# Fitting an antibody to a mixed surface on a phage protein

The site on this phage protein poses a chemical problem: its strands and loops present aromatic and aliphatic side chains among both acidic and basic ones. A binder must cover the nonpolar patches without stranding nearby charges.

Target: MIFEQELKDKGFEIKDNQLYYEFSDFELLRARVSEWDCADGTKALKVSDLRLMNPMEEGMAHMMISYSLYFRDINKFYELLTLLGYKIR

Starting antibody Fv: VH: QVQLQQSGPELVRPGVSVKISCKGSGYNFTFYDHHWVKQSHAKSLEWIGVFVTNEDLTNYNQKFKGRATMTVDKSSSTAYMELARLTSEDSAIYYCARFYSDYLRGLYEFYWGQGTSVTVSS VL: DIVLTQSPASLAVSLGQRATISCRASESLTDGDYSYLNWFQQKPGQPPKLLISAASNRESGVPARFIGSGSGTDFSLNIHPVEEDDTAMYFCQQDNDYPLTFGGGTKLEIK

Modelled complex:
């Protein structure tokens, strides 16, 4: 997975094409992720179905962004999260 | 109004390639992803792949990878799908489509071209 | 790949009766409140047309007699009362994961 180590270094977890970030015991950010190929031989990270979850209440999820977003630069993903009001370490 | 106009029917021999065009109108072509779908005589539908137009990204169904090639000409608002090494099993109707699903906003757009019939005969 | 198994492959229904079409997925299509399962109608000589999105959301202009339901791996499309205009192929389709996949289709005929 493109950017896997960078994301892990920021405190994200990747499992089964899903990206997780724990803000607290009651607040978890979850997105779907996959790697996509460009015609020029570069790669992009697809991020979709960005949700806020309470891991203590199974099945409780609120979709925040349902769009498919593609990142060739992982820092633009962190900028998006900052704009949404989330502090990533 | 959104329209997807495909090229006309093809009658070809086995072993050749066919390239189908799909001209989009009534929307900003580069802002939307373009999909290709095969419908065989058994009426089954198979997704071939998607071209993410604004990012120049592709994702192919493995069944077609290496035989199908999707391209886009942004200046003419036209998507293309080329299928190589045709056999009789490739005889089908091929659709281009503009699919979009936004589950948060409840917005679902499934626009299909009229279809292109491809007949592979010996 | 997510396999969608539709049943029956065809059915003939008397005018005014109920048609029930099922779609079973090889893995859950439901994530929280959302089910990533759509239903299409295809009349002869036409491309498919979206009827139901997100398992149960009827599209604009679709009559109330078309009812989608289900969650997880089991979904159904009910048509009641069946009308002459309902003669068509019906497909379920998932957009939970790539590749996008379709059910094998169900041919509905009015007998």

No design here was made or assayed; structures and outcomes alike are computed. Numbering is sequential along each chain, with H: marking the heavy chain, L: the light chain and no prefix the target. Each mutation is compared with the baseline, the best design so far.

Initially, CDR-H2 covers W36 and Y70, CDR-H3 reaches M64 and S66, and the light chain meets R30, R32 and R51.

## Round 1: H:T58F

H:T58F, in CDR-H2, gives a predicted gain. Threonine only grazes W36 and D37, whereas phenylalanine lies against D37, C38 and A39 and forms a main-chain hydrogen bond with D37. The broad ring probably helps by covering this stretch of the target. The mutation enters the baseline.

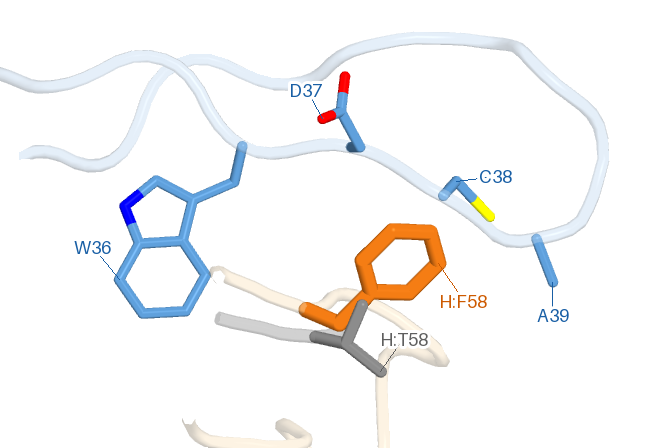
H:T58F beside W36, D37, C38 and A39, with the old side chain gray, the new one orange and target residues blue. Only one of the repeated predictions is pictured each time, with dashes for its possible hydrogen bonds; some don't hold up in repeat predictions, and the text doesn't count them.

## Round 2: L:Y34S

L:Y34S, in CDR-L1, is predicted to weaken binding. Tyrosine rests against R51 and M64, but the short serine hardly reaches R51. The L:D31 salt bridge to R51 and the L:Y36 hydrogen bond to D49 also disappear, suggesting that the ring supports neighboring polar contacts. Tyrosine stays.

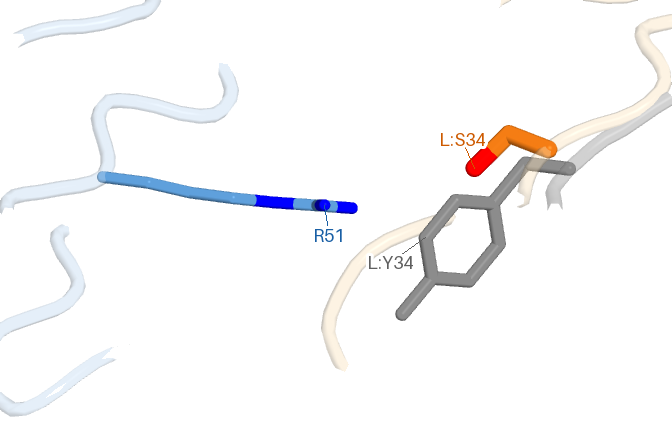
L:Y34S near R51, with the old binder superimposed on the new pose.

## Round 3: L:D97R

With L:D97R, in CDR-L3, the design ranks better. Aspartate brushes N17, and arginine brushes N17 and R32, so direct contacts do not explain the improvement. Arginine is carried forward.

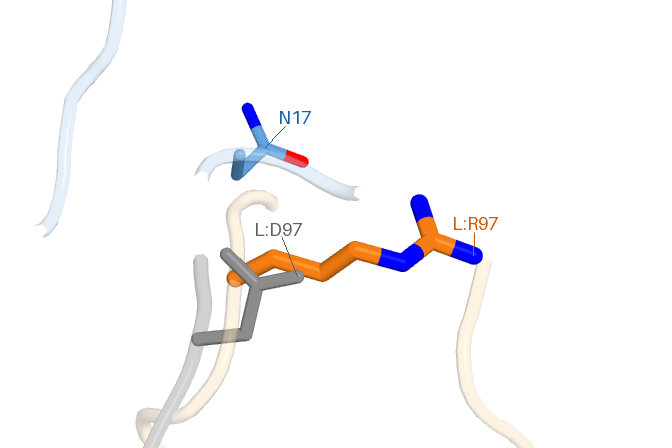
L:D97R near N17.

## Round 4: H:L57R

H:L57R brings a large predicted loss. This CDR-H2 leucine nestles among W36, C38, A44, Y70 and R72; with arginine, the complex cannot be modelled reliably. A positive charge is probably ill suited to a mostly nonpolar patch bordered by R72. Leucine is retained.

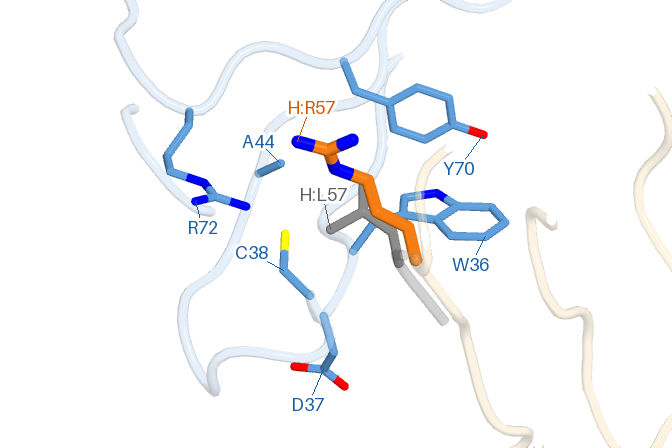
H:L57R among W36, C38, A44, Y70 and R72.

## Round 5: H:L57Q

H:L57Q is predicted to impair binding severely. Again, leucine's packing gives way to an uncertain binding arrangement. Because glutamine is neutral, charge alone cannot explain both losses, and the likelier requirement is a hydrophobic side chain. The baseline stands.

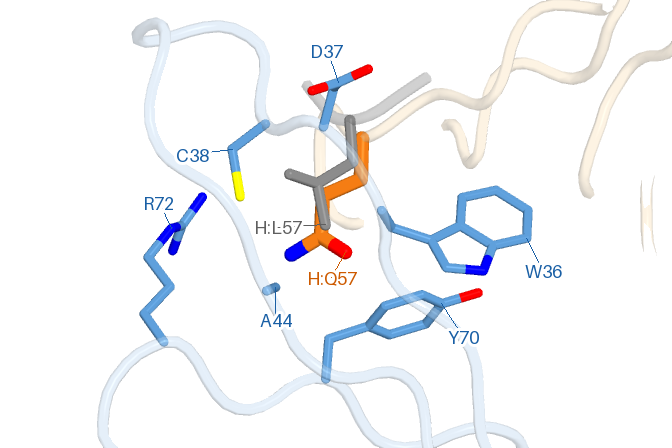
H:L57Q among W36, C38, A44, Y70 and R72.

## Round 6: H:Y103R

H:Y103R, in CDR-H3, leaves predicted binding essentially unchanged. Tyrosine has no persistent target contact. Arginine reaches M63, but L:D31 loses its salt bridge to R32 and L:Y34 leaves R51, so the changes may cancel. The mutation is not kept.

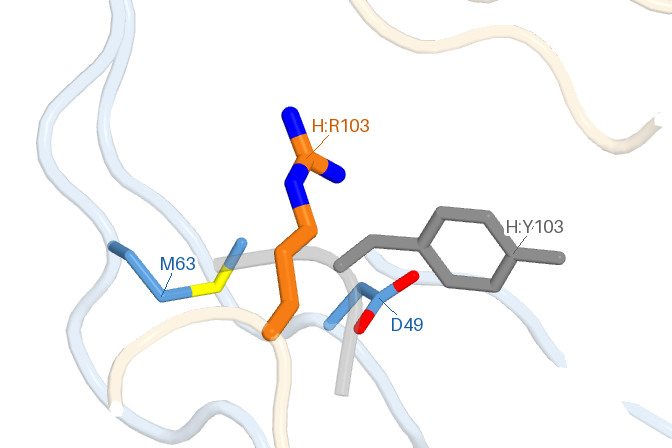
H:Y103R with D49 and M63.

## Round 7: H:E55Q

For H:E55Q, in CDR-H2, the predicted effect is strongly negative. Glutamate lies against Y70 and engages R72 through both a salt bridge and a backbone hydrogen bond. Glutamine preserves only the hydrogen bond, and L:Y34 again leaves R51. The two side chains are similar in size, which points to the missing charge. Glutamate remains.

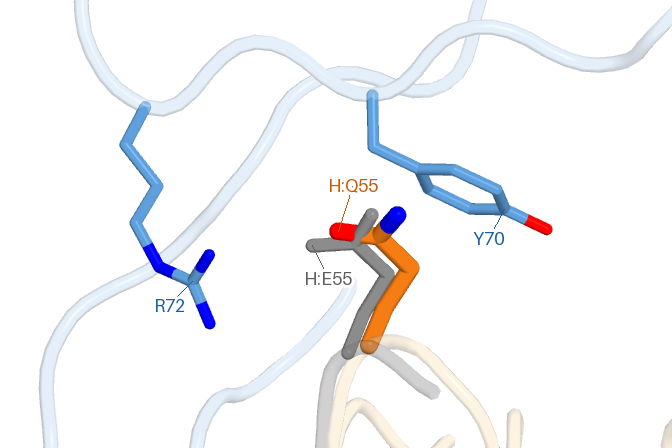
H:E55Q beside Y70 and R72.

## Round 8: H:F58T

The reversion H:F58T ranks far worse. Threonine keeps the main-chain hydrogen bond to D37 and adds another to that backbone, but loses the ring's packing along D37, C38 and A39. Neighboring H:L57 also parts from W36 and R72. Hydrogen bonding apparently cannot replace this packing, and phenylalanine stays.

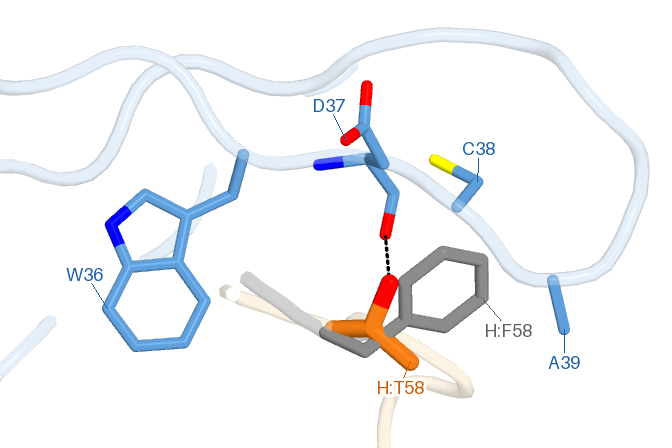
H:F58T beside W36, D37, C38 and A39.

## Round 9: L:G32E

L:G32E, in CDR-L1, is predicted to weaken binding greatly. Neither residue touches the target consistently, and the loss of L:Y34 packing against R51 is a poor explanation, since round 6 tolerates it. Glycine may permit a loop shape that glutamate disfavors. It stays in the baseline.

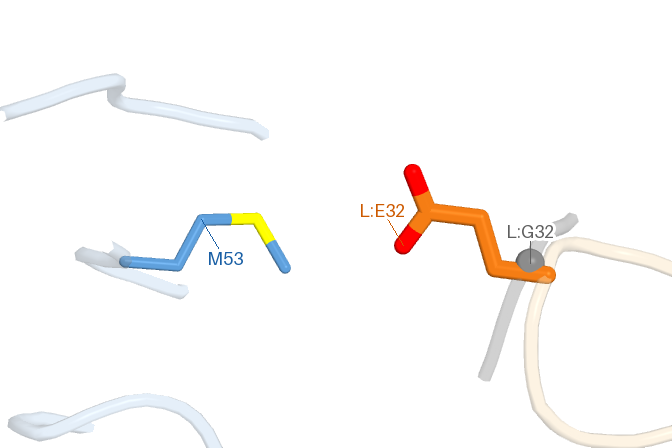
L:G32E with M53.

## Round 10: H:V50L

A large predicted loss follows H:V50L, in CDR-H2. Both side chains contact W36, but with leucine, H:L57 loses W36 and R72, and L:D31 loses its R32 salt bridge. New light-chain backbone hydrogen bonds to N17 and R32 do not compensate. The extra bulk may crowd the tryptophan, and the mutation is dropped.

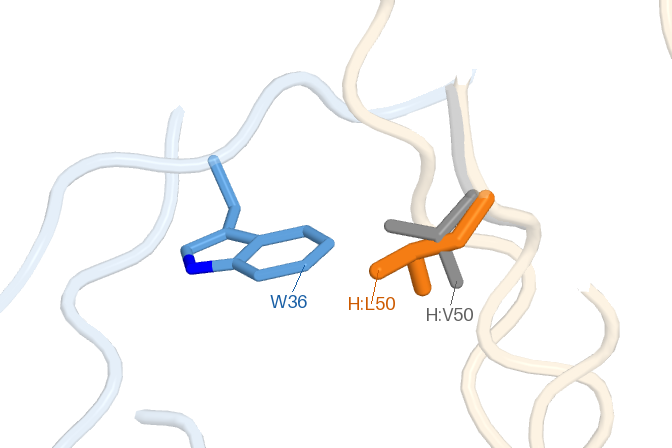
H:V50L beside W36.

## Round 11: H:R105L

H:R105L, in CDR-H3, ranks about level with the baseline. Arginine skims S66 and Y67, while leucine makes no lasting contact. Such a marginal interaction seems to contribute little. The baseline keeps arginine.

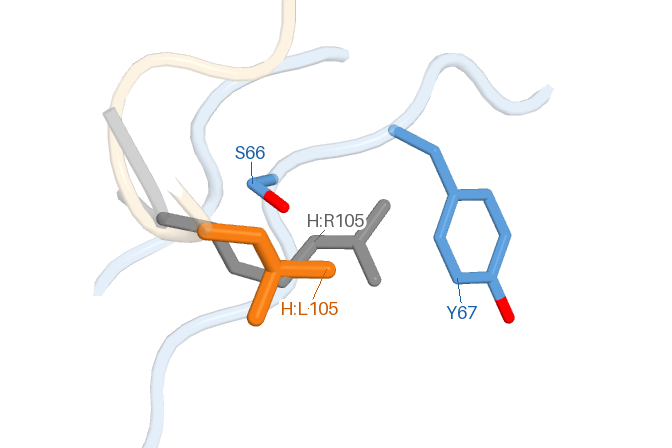
H:R105L near S66 and Y67.

## Round 12: H:E55Y

The predicted effect of H:E55Y is negative. Tyrosine preserves the Y70 packing and the backbone hydrogen bond to R72, but forms no salt bridge, and H:L57 loses contact with R72. The retained packing may explain why it costs less than glutamine, although both results favor an acid. Glutamate is kept.

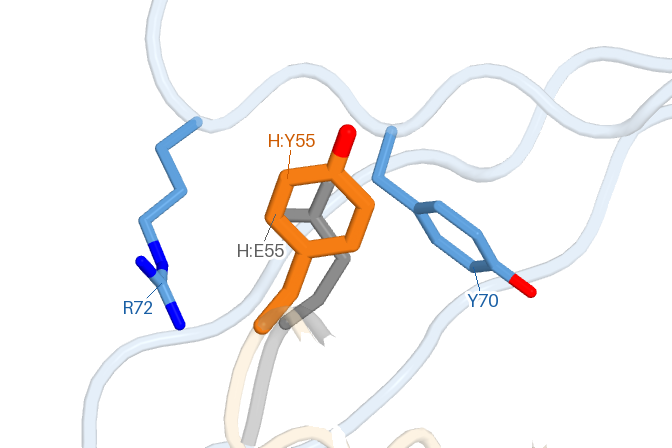
H:E55Y beside Y70 and R72.

## Round 13: H:F58L

H:F58L ranks much worse. Leucine maintains the main-chain bond to D37 but, of the ring's packing partners, keeps only A39. As with threonine, H:L57 loses W36 and R72. Hydrophobicity alone therefore seems insufficient: the ring's breadth may also help seat its neighbor. Phenylalanine remains.

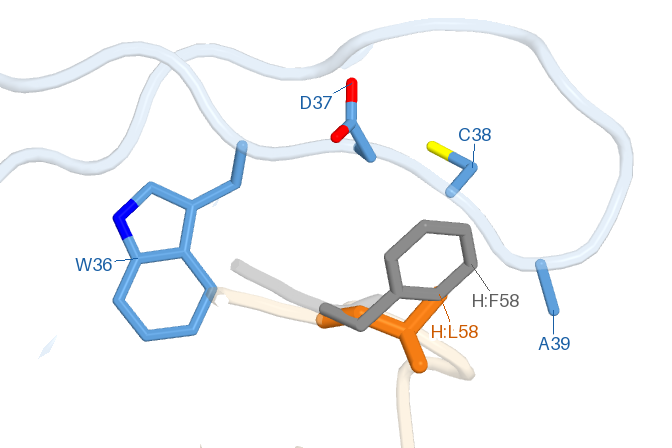
H:F58L beside W36, D37, C38 and A39.

## Round 14: H:V50A

H:V50A is predicted to strengthen binding. Alanine still contacts W36. Elsewhere, H:L104 gains packing against R51 and the L:D95 backbone bonds to R32, while the L:D31 salt bridge to R32 and hydrogen bonds from L:Y36 and L:N96 are lost. These exchanges give no clear explanation, but together with round 10 the result suggests that W36 fits best against a small side chain here. Alanine joins the baseline.

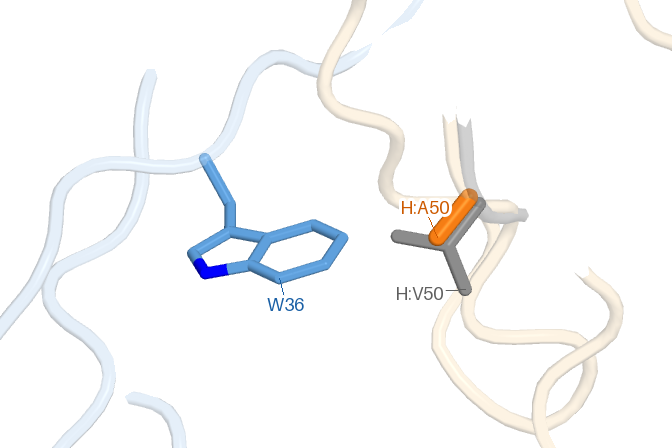
H:V50A beside W36.

## Round 15: H:Y103W

H:Y103W makes no appreciable predicted difference. Tyrosine now grazes R32 and D49, whereas tryptophan hydrogen-bonds to D49 and lies against D49, R51 and M64. L:Y36 gains hydrogen bonds too, but H:L104 gives up D49 and R51. The larger ring may largely take over its neighbor's role, and it is not adopted.

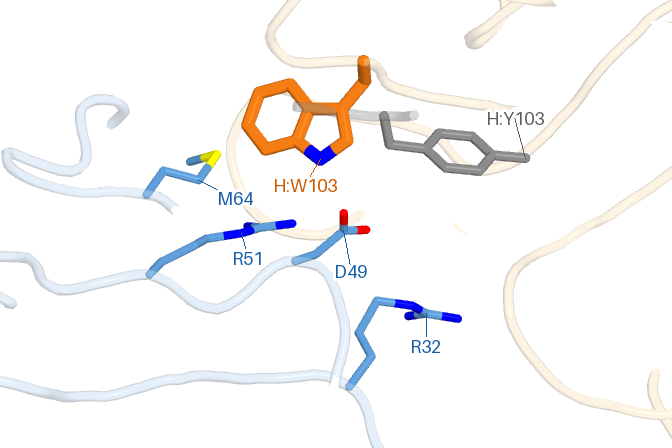
H:Y103W among R32, D49, R51 and M64.

## Round 16: L:Y98D

For L:Y98D, in CDR-L3, the predicted effect is neutral. Tyrosine covers S34 and W36 and hydrogen-bonds to K46; aspartate has only glancing contact with S34 and W36. A restored salt bridge between L:D31 and R32 and new packing against M63 may offset the loss. Tyrosine is retained.

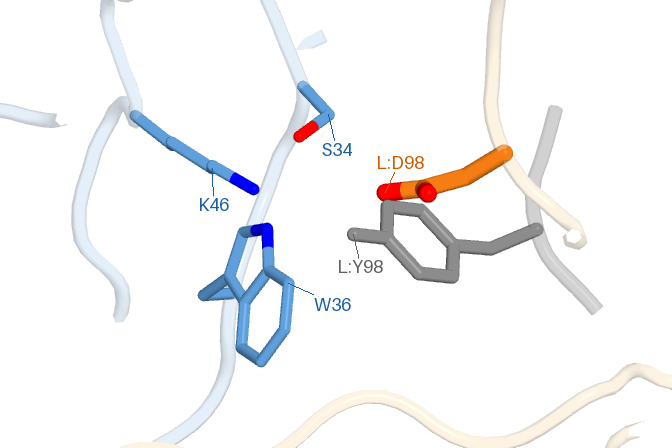
L:Y98D near S34, W36 and K46.

## The resulting design

The best design carries H:V50A/H:T58F/L:D97R. It ranks far better than the start, and its interface is modelled with confidence.

Final sequence: VH: QVQLQQSGPELVRPGVSVKISCKGSGYNFTFYDHHWVKQSHAKSLEWIGAFVTNEDLFNYNQKFKGRATMTVDKSSSTAYMELARLTSEDSAIYYCARFYSDYLRGLYEFYWGQGTSVTVSS VL: DIVLTQSPASLAVSLGQRATISCRASESLTDGDYSYLNWFQQKPGQPPKLLISAASNRESGVPARFIGSGSGTDFSLNIHPVEEDDTAMYFCQQDNRYPLTFGGGTKLEIK

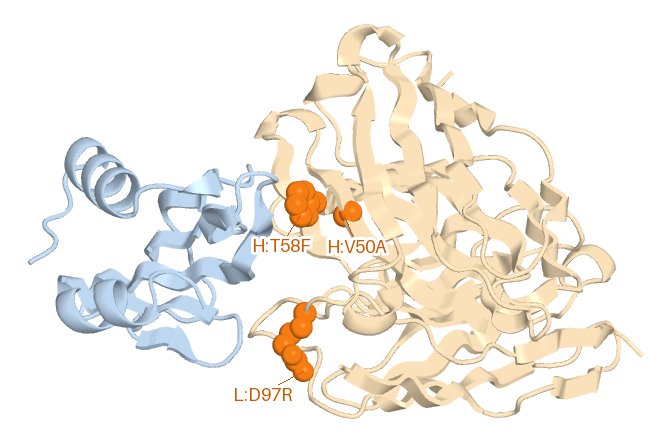
The final complex, with the target pale blue, the binder pale orange and side chains that differ from the start as orange spheres.

## What this target wants

The predictions favor an interface carried by CDR-H2: a small side chain at H:50 against W36, an acid at H:55 for R72, hydrophobic leucine at H:57 between W36 and Y70, and an aromatic ring at H:58 along D37 to A39. In the light chain, they favor tyrosine at L:34 against R51 and, for less evident reasons, glycine at L:32 and arginine over aspartate at L:97. H:103, H:105 and L:98 tolerate the substitutions tried, without predicted benefit.

The changes to avoid, on these predictions, are extra bulk at H:50, loss of charge at H:55, polar side chains at H:57, glutamate at L:32, and removal of the ring at H:58 or L:34.